# Side-chain recognition between a minibinder and NEURL4

The target was human Neuralized-like protein 4 (NEURL4), represented by this sequence: TLEFLENHGKNILLSNGNRTATRVASYNQGIVVINQPLVPQLLVQVRIDFLNRQWTSSLVLGVITCAPERLNFPASACALKRAAWLLRGRGVFHNGLKICEKFGPNLDTCPEGTILGLRLDSSGGLHLHVNGVDQGVAVPDVPQPCHALVDLYGQCEQVTIVNP

The starting design was an 80-residue minibinder: SKYRVTIEVEGDPEALKRVALMIRWIAEKLGLKVEIEVKDGKLRITIEGLSEELAKELAEYLKLFAEDWGLKVEVKIEES

The site combined nonpolar and charged surfaces. Target strands supplied Trp85, His94, Leu97 and Ile99, while loops supplied Arg82, Ala83, Asn95, Pro140, Asp141 and Pro143. The binder's first helix lay against Trp85, Ile99, Pro140 and Asp141, and its second covered the region around Arg82 and His94.

All structures and outcomes here were computed, with variants ranked by their predicted interfaces and none measured in an assay. Each variant was made from and compared with the reference, the best design up to that point.

## Ile26Phe + Phe65Leu

Binder Ile26, in helix 1, grazed target Trp85 and Ile99, and Phe65, in helix 2, rested on target His94. Predicted affinity fell steeply. No reliable pose emerged, so the loss could not be traced to particular contacts.

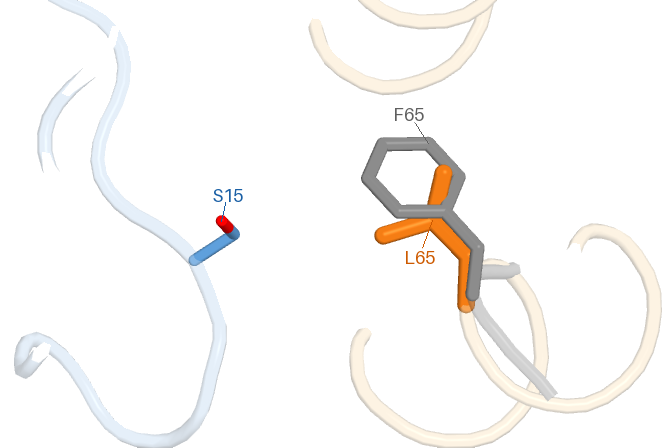
Phe65Leu is shown near target Ser15, with the old binder overlaid on the new pose, the old side chain gray, the new one orange and the target residue blue. The close-ups each come from a single predicted structure, whose polar contacts are dashed; the text follows the consensus of the predictions, so the two can differ.

## Phe65Leu + Asp68Met

This variant paired Phe65Leu with replacement of Asp68, a helix 2 residue that formed a salt bridge with target Arg82 and a hydrogen bond to the Ala83 backbone. It ranked far lower, again without a trustworthy pose. Methionine cannot reproduce those polar interactions, which may have contributed.

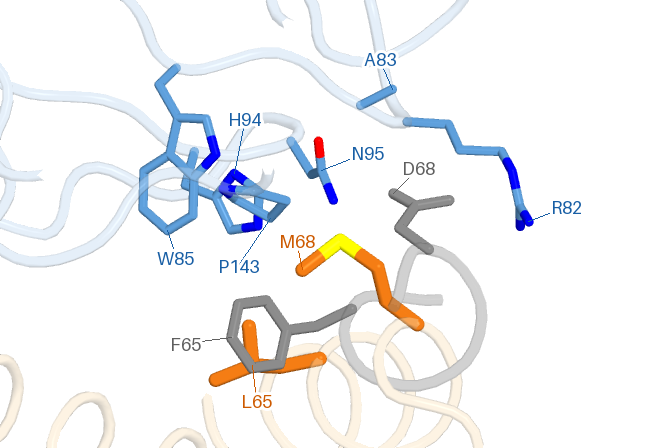
Asp68Met and Phe65Leu are shown with target Arg82, Ala83 and His94.

## Leu64Ile + Phe65Leu

In helix 2, Leu64 lay against target Arg82, beside the contact between Phe65 and target His94. Predicted affinity fell. Both new side chains kept their partners, but binder Trp25 lost contact with target Trp85. The β-branched isoleucine may have suited the helix less well.

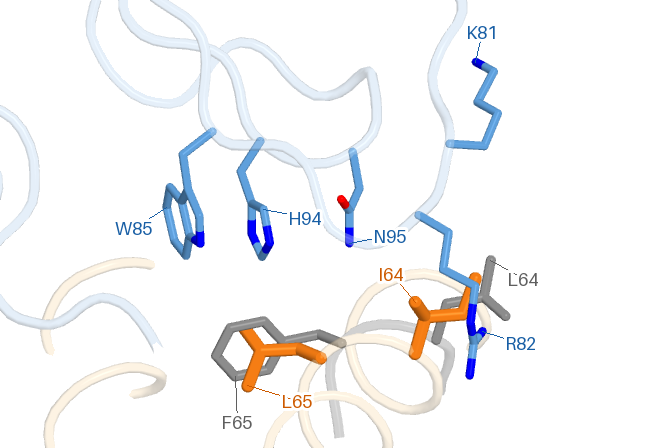
Leu64Ile and Phe65Leu appear beside target Lys81, Arg82 and His94.

## Arg18Tyr + Leu21Arg + Lys63Glu

Arg18, in helix 1, formed a salt bridge with target Asp141, whereas nearby Leu21 and Lys63 of helix 2 had no lasting target contact. The ranking hardly moved, and the starting design remained the reference. Arg21 took over the salt bridge, Tyr18 hydrogen-bonded to the Asp141 backbone, and Glu63 stayed off the target. Packing elsewhere showed both gains and losses, which may have left no net benefit.

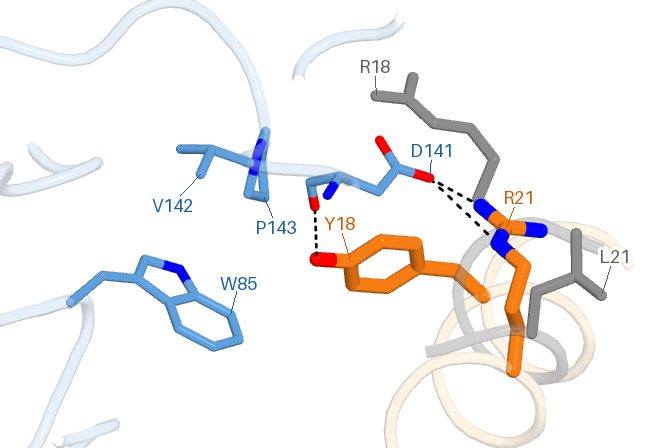
Arg18Tyr and Leu21Arg are shown with target Trp85, Asp141 and Pro143.

## Leu64Phe + Phe65Leu

Leu64 and Phe65, which touched target Arg82 and His94 respectively, exchanged side chains. Predicted affinity was essentially unchanged, and the exchange was not kept. Both contacts persisted. Alongside Leu65, phenylalanine thus fared better at position 64 than isoleucine had, perhaps because a flat ring lies well against arginine.

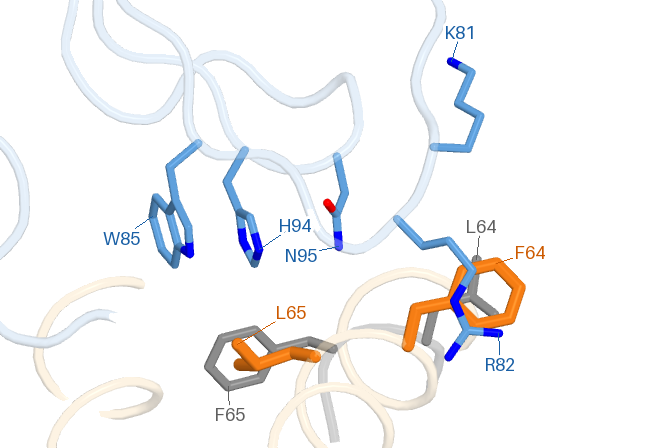
Leu64Phe and Phe65Leu appear beside target Lys81, Arg82 and His94.

## Arg18Tyr + Leu21Arg

Arg18, paired with target Asp141, and the noncontacting Leu21 were replaced again, with Lys63 left intact. Predicted affinity rose, and this variant became the reference.

Arg21 formed the salt bridge, while Tyr18 hydrogen-bonded to the Asp141 backbone and packed against target Asp141 and Pro143. Holding this loop by both side chain and backbone probably outweighed the loss of binder Met22's contact with Asp141. The earlier variant differed only by Lys63Glu, which therefore seemed to carry a cost in that setting.

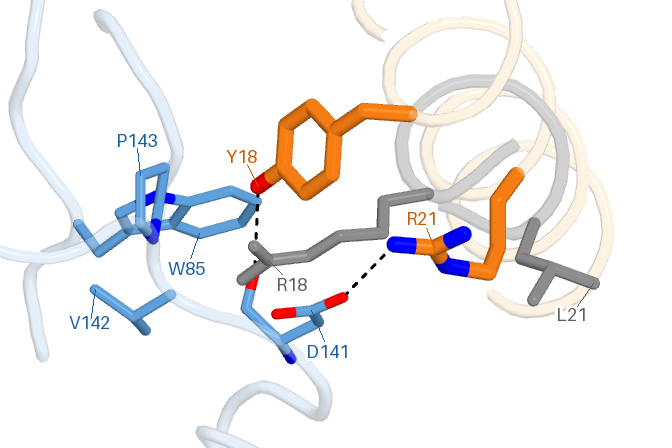
Arg18Tyr and Leu21Arg are shown beside target Asp141, Val142 and Pro143.

## Tyr18Arg + Arg21Leu + Phe65Trp

The two residues holding target Asp141 reverted, and Phe65, on target His94, was enlarged. The variant ranked far lower. Arg18 regained its salt bridge but lacked the backbone hydrogen bond. Trp65 touched His94 and reached target Trp85, which binder Trp25 no longer contacted. A poorer grip on the loop, crowding by the indole, or both could have been responsible.

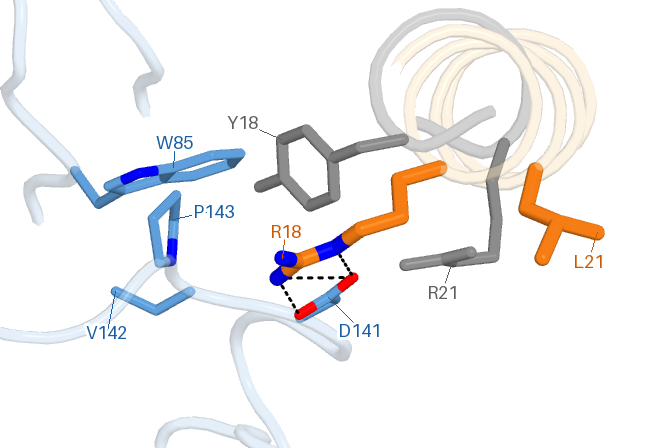
Tyr18Arg and Arg21Leu are shown with target Trp85, Asp141 and Pro143.

## Arg21Leu + Met22Leu + Phe65Leu

In the reference, Arg21 paired with target Asp141, Met22 lay on target Trp85 and Pro140, and Phe65 met target His94. Predicted affinity dropped sharply. The salt bridge vanished, Leu22 retained only Trp85, and Leu65 scarcely reached His94. Binder Trp25 and Trp69 also lost packing, suggesting a general loosening that no single substitution could be blamed for.

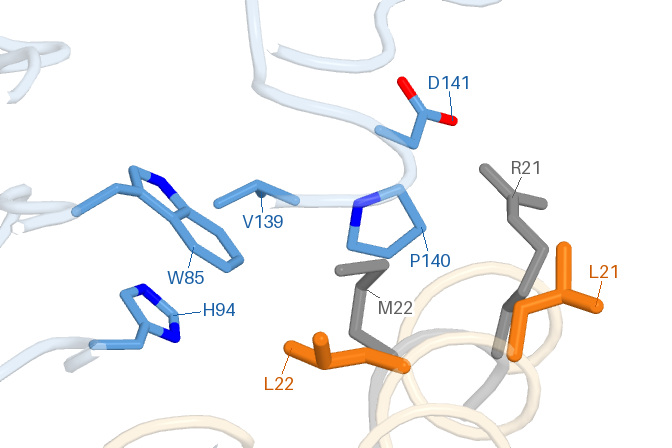
Met22Leu and Arg21Leu appear with target Trp85, Pro140 and Asp141.

## Met22Leu + Leu30Met + Asp68Glu

In helix 1, Met22 touched target Trp85 and Pro140, and Leu30 touched target Ile99. Asp68 formed its salt bridge with target Arg82. This variant ranked higher and became the reference.

Leu22 lay on Trp85 and Asp141, and Met30 spanned target Leu97 and Ile99, although binder Trp25 left Trp85. Glu68 gave up the salt bridge but packed against Arg82 and Ala83, hydrogen-bonding to target Asn95 and the Ala83 backbone. Longer reach at positions 30 and 68 plausibly helped, though no substitution was tested alone.

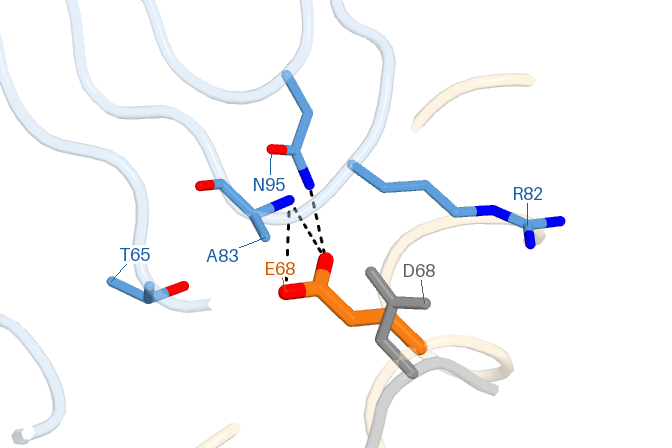
Asp68Glu is shown among target Thr65, Arg82, Ala83 and Asn95.

## Glu14Arg + Leu58Met + Phe65Leu

Glu14, in helix 1, had no stable target contact. In helix 2, Leu58 brushed target Leu97 and Phe65 rested on target His94. Predicted affinity fell slightly. Arg14 found no partner, Met58 settled against Leu97, and Leu65 only skimmed His94 and Asn95. Thinner packing at His94 may have contributed.

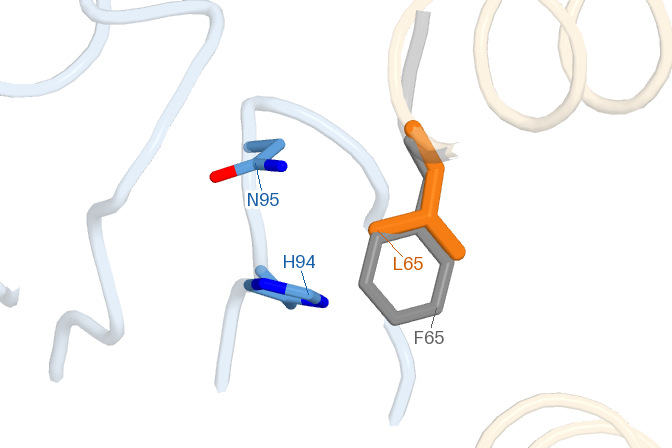
Phe65Leu is shown beside target His94 and Asn95.

## Lys63Glu + Phe65Leu + Ser80Glu

Of these residues only Phe65 held a target contact, with His94; Lys63 and the C-terminal Ser80 had none that lasted. The variant ranked slightly higher, and all three substitutions passed into the reference.

Neither glutamate engaged the target, and Leu65 again only skimmed His94 and Asn95. Elsewhere, binder Trp25 gained target Trp85 and Val139, and binder Lys29 gained target Ile99. Helix 1 may have seated better, but contacts at the substituted positions did not explain the gain.

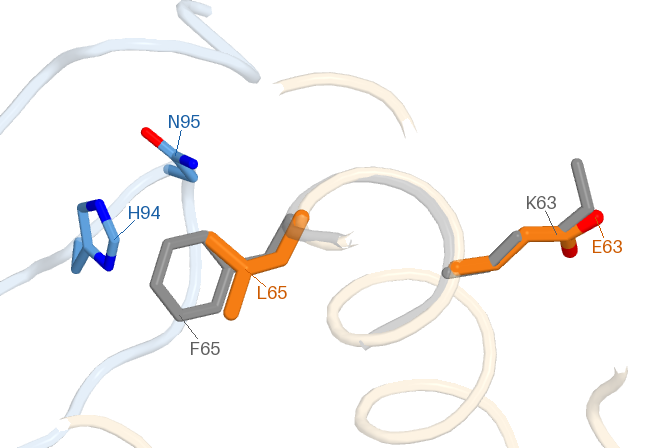
Phe65Leu and Lys63Glu are shown with target His94 and Asn95.

## Trp25Tyr

Trp25, in helix 1, covered target Trp85, Ile99, Val139 and Pro140. Predicted affinity held about level, and the reference kept its tryptophan. Tyr25 retained only Pro140, while binder Lys29 shifted from Ile99 to target Cys100. A smaller aromatic ring apparently sufficed despite the lost contacts.

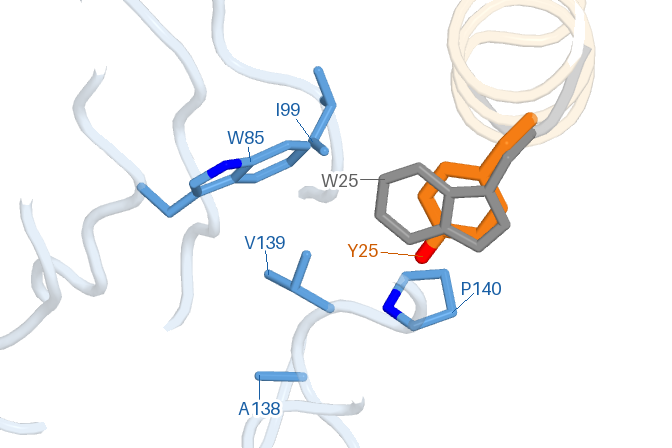
Trp25Tyr appears with target Trp85, Ile99, Val139 and Pro140.

## Lys56Glu + Glu79Leu

Neither Lys56, in helix 2, nor Glu79, in strand 4, consistently touched the target. The variant ranked about the same and was set aside. Both new residues stayed out of the interface, a likely reason. Binder Glu67 gained a salt bridge with target Arg82 as Glu68 lost its packing there.

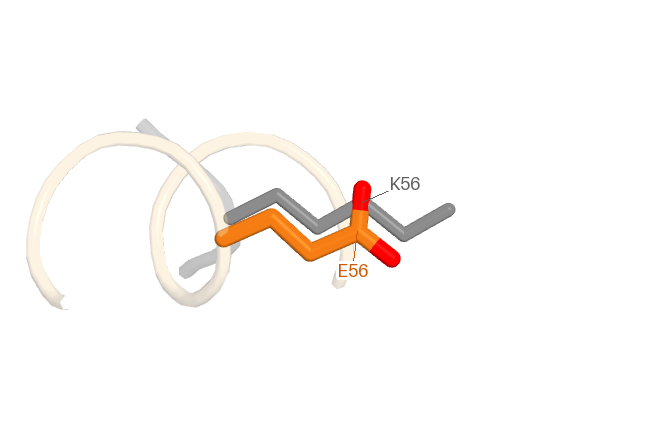
Lys56Glu is shown with no target residue near enough to draw.

## Leu58Met

By this stage Leu58 packed against target Leu97. Replacing it made little difference to predicted affinity, and the reference stood. Met58 kept the same partner, suggesting that either nonpolar chain would serve. Elsewhere, helix 2 gained contacts with target Lys81 and Arg82 while helix 1 lost some packing.

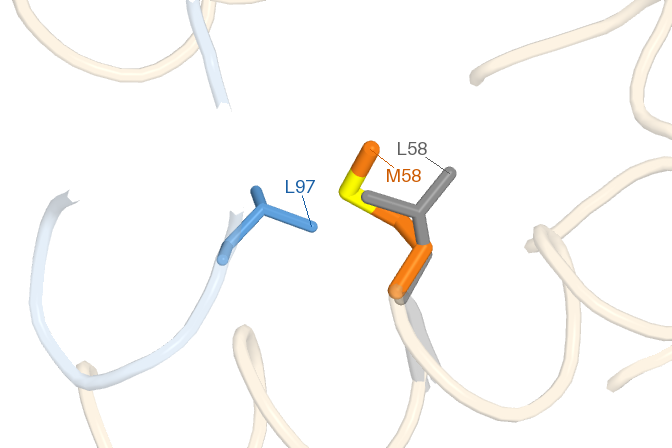
Leu58Met is shown against target Leu97.

## Val34Leu + Ile47Leu + Leu58Met

Val34 and Ile47, in strands 2 and 3, lay outside the interface, and Leu58 touched target Leu97. The ranking was much the same, and the substitutions were not retained. Met58 again met Leu97, and neither new leucine engaged the target. These conservative changes seemed tolerated, even though binder Trp25 lost target Val139 and binder Met30 lost Leu97.

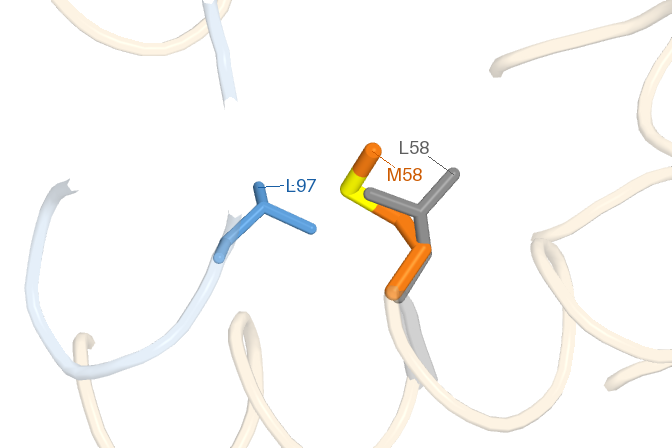
Leu58Met appears beside target Leu97.

## The final design and what the site favored

The best design was the reference established by Lys63Glu + Phe65Leu + Ser80Glu: SKYRVTIEVEGDPEALKYVARLIRWIAEKMGLKVEIEVKDGKLRITIEGLSEELAKELAEYLELLAEEWGLKVEVKIEEE

It carried Arg18Tyr + Leu21Arg + Met22Leu + Leu30Met + Lys63Glu + Phe65Leu + Asp68Glu + Ser80Glu. It ranked far higher than the starting design, and its interface was predicted with confidence.

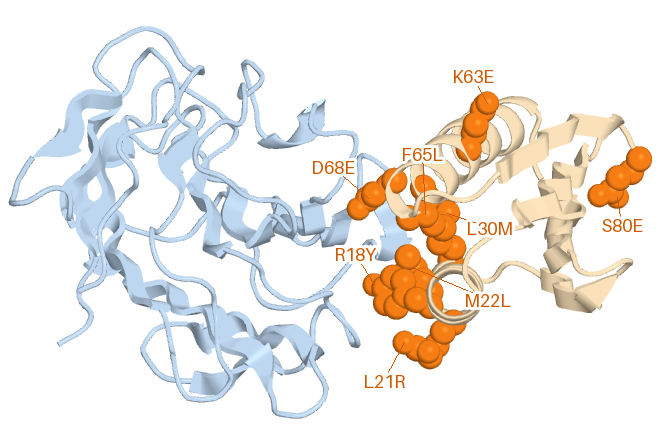
The final complex is shown with the target pale blue, the binder pale orange and side chains that differ from the start as orange spheres.

The predictions favored polar anchors on the target's loops. Binder Tyr18 and Arg21 together held the backbone and carboxylate of target Asp141. Glu68, adopted with Leu22 and Met30, supplied a long hydrogen-bond acceptor for target Ala83 and Asn95.

They also favored nonpolar cover for the target's strands, with Leu22 on Trp85, Ile26 and Met30 on Ile99, and leucine or methionine at position 58 on Leu97. Position 25 accepted either tryptophan or tyrosine over target Pro140. Binder Tyr61, hydrogen-bonded to target His94, and Trp69, on target Pro143, also carried the interface but were never varied.

Leucine at position 65 appeared in both gains and losses and was acceptable only in some combinations. The changes to avoid were those found in the steepest predicted losses, although none was isolated: removing Arg21, replacing the acid at position 68 with methionine, and adding aromatic bulk at position 26 or 65.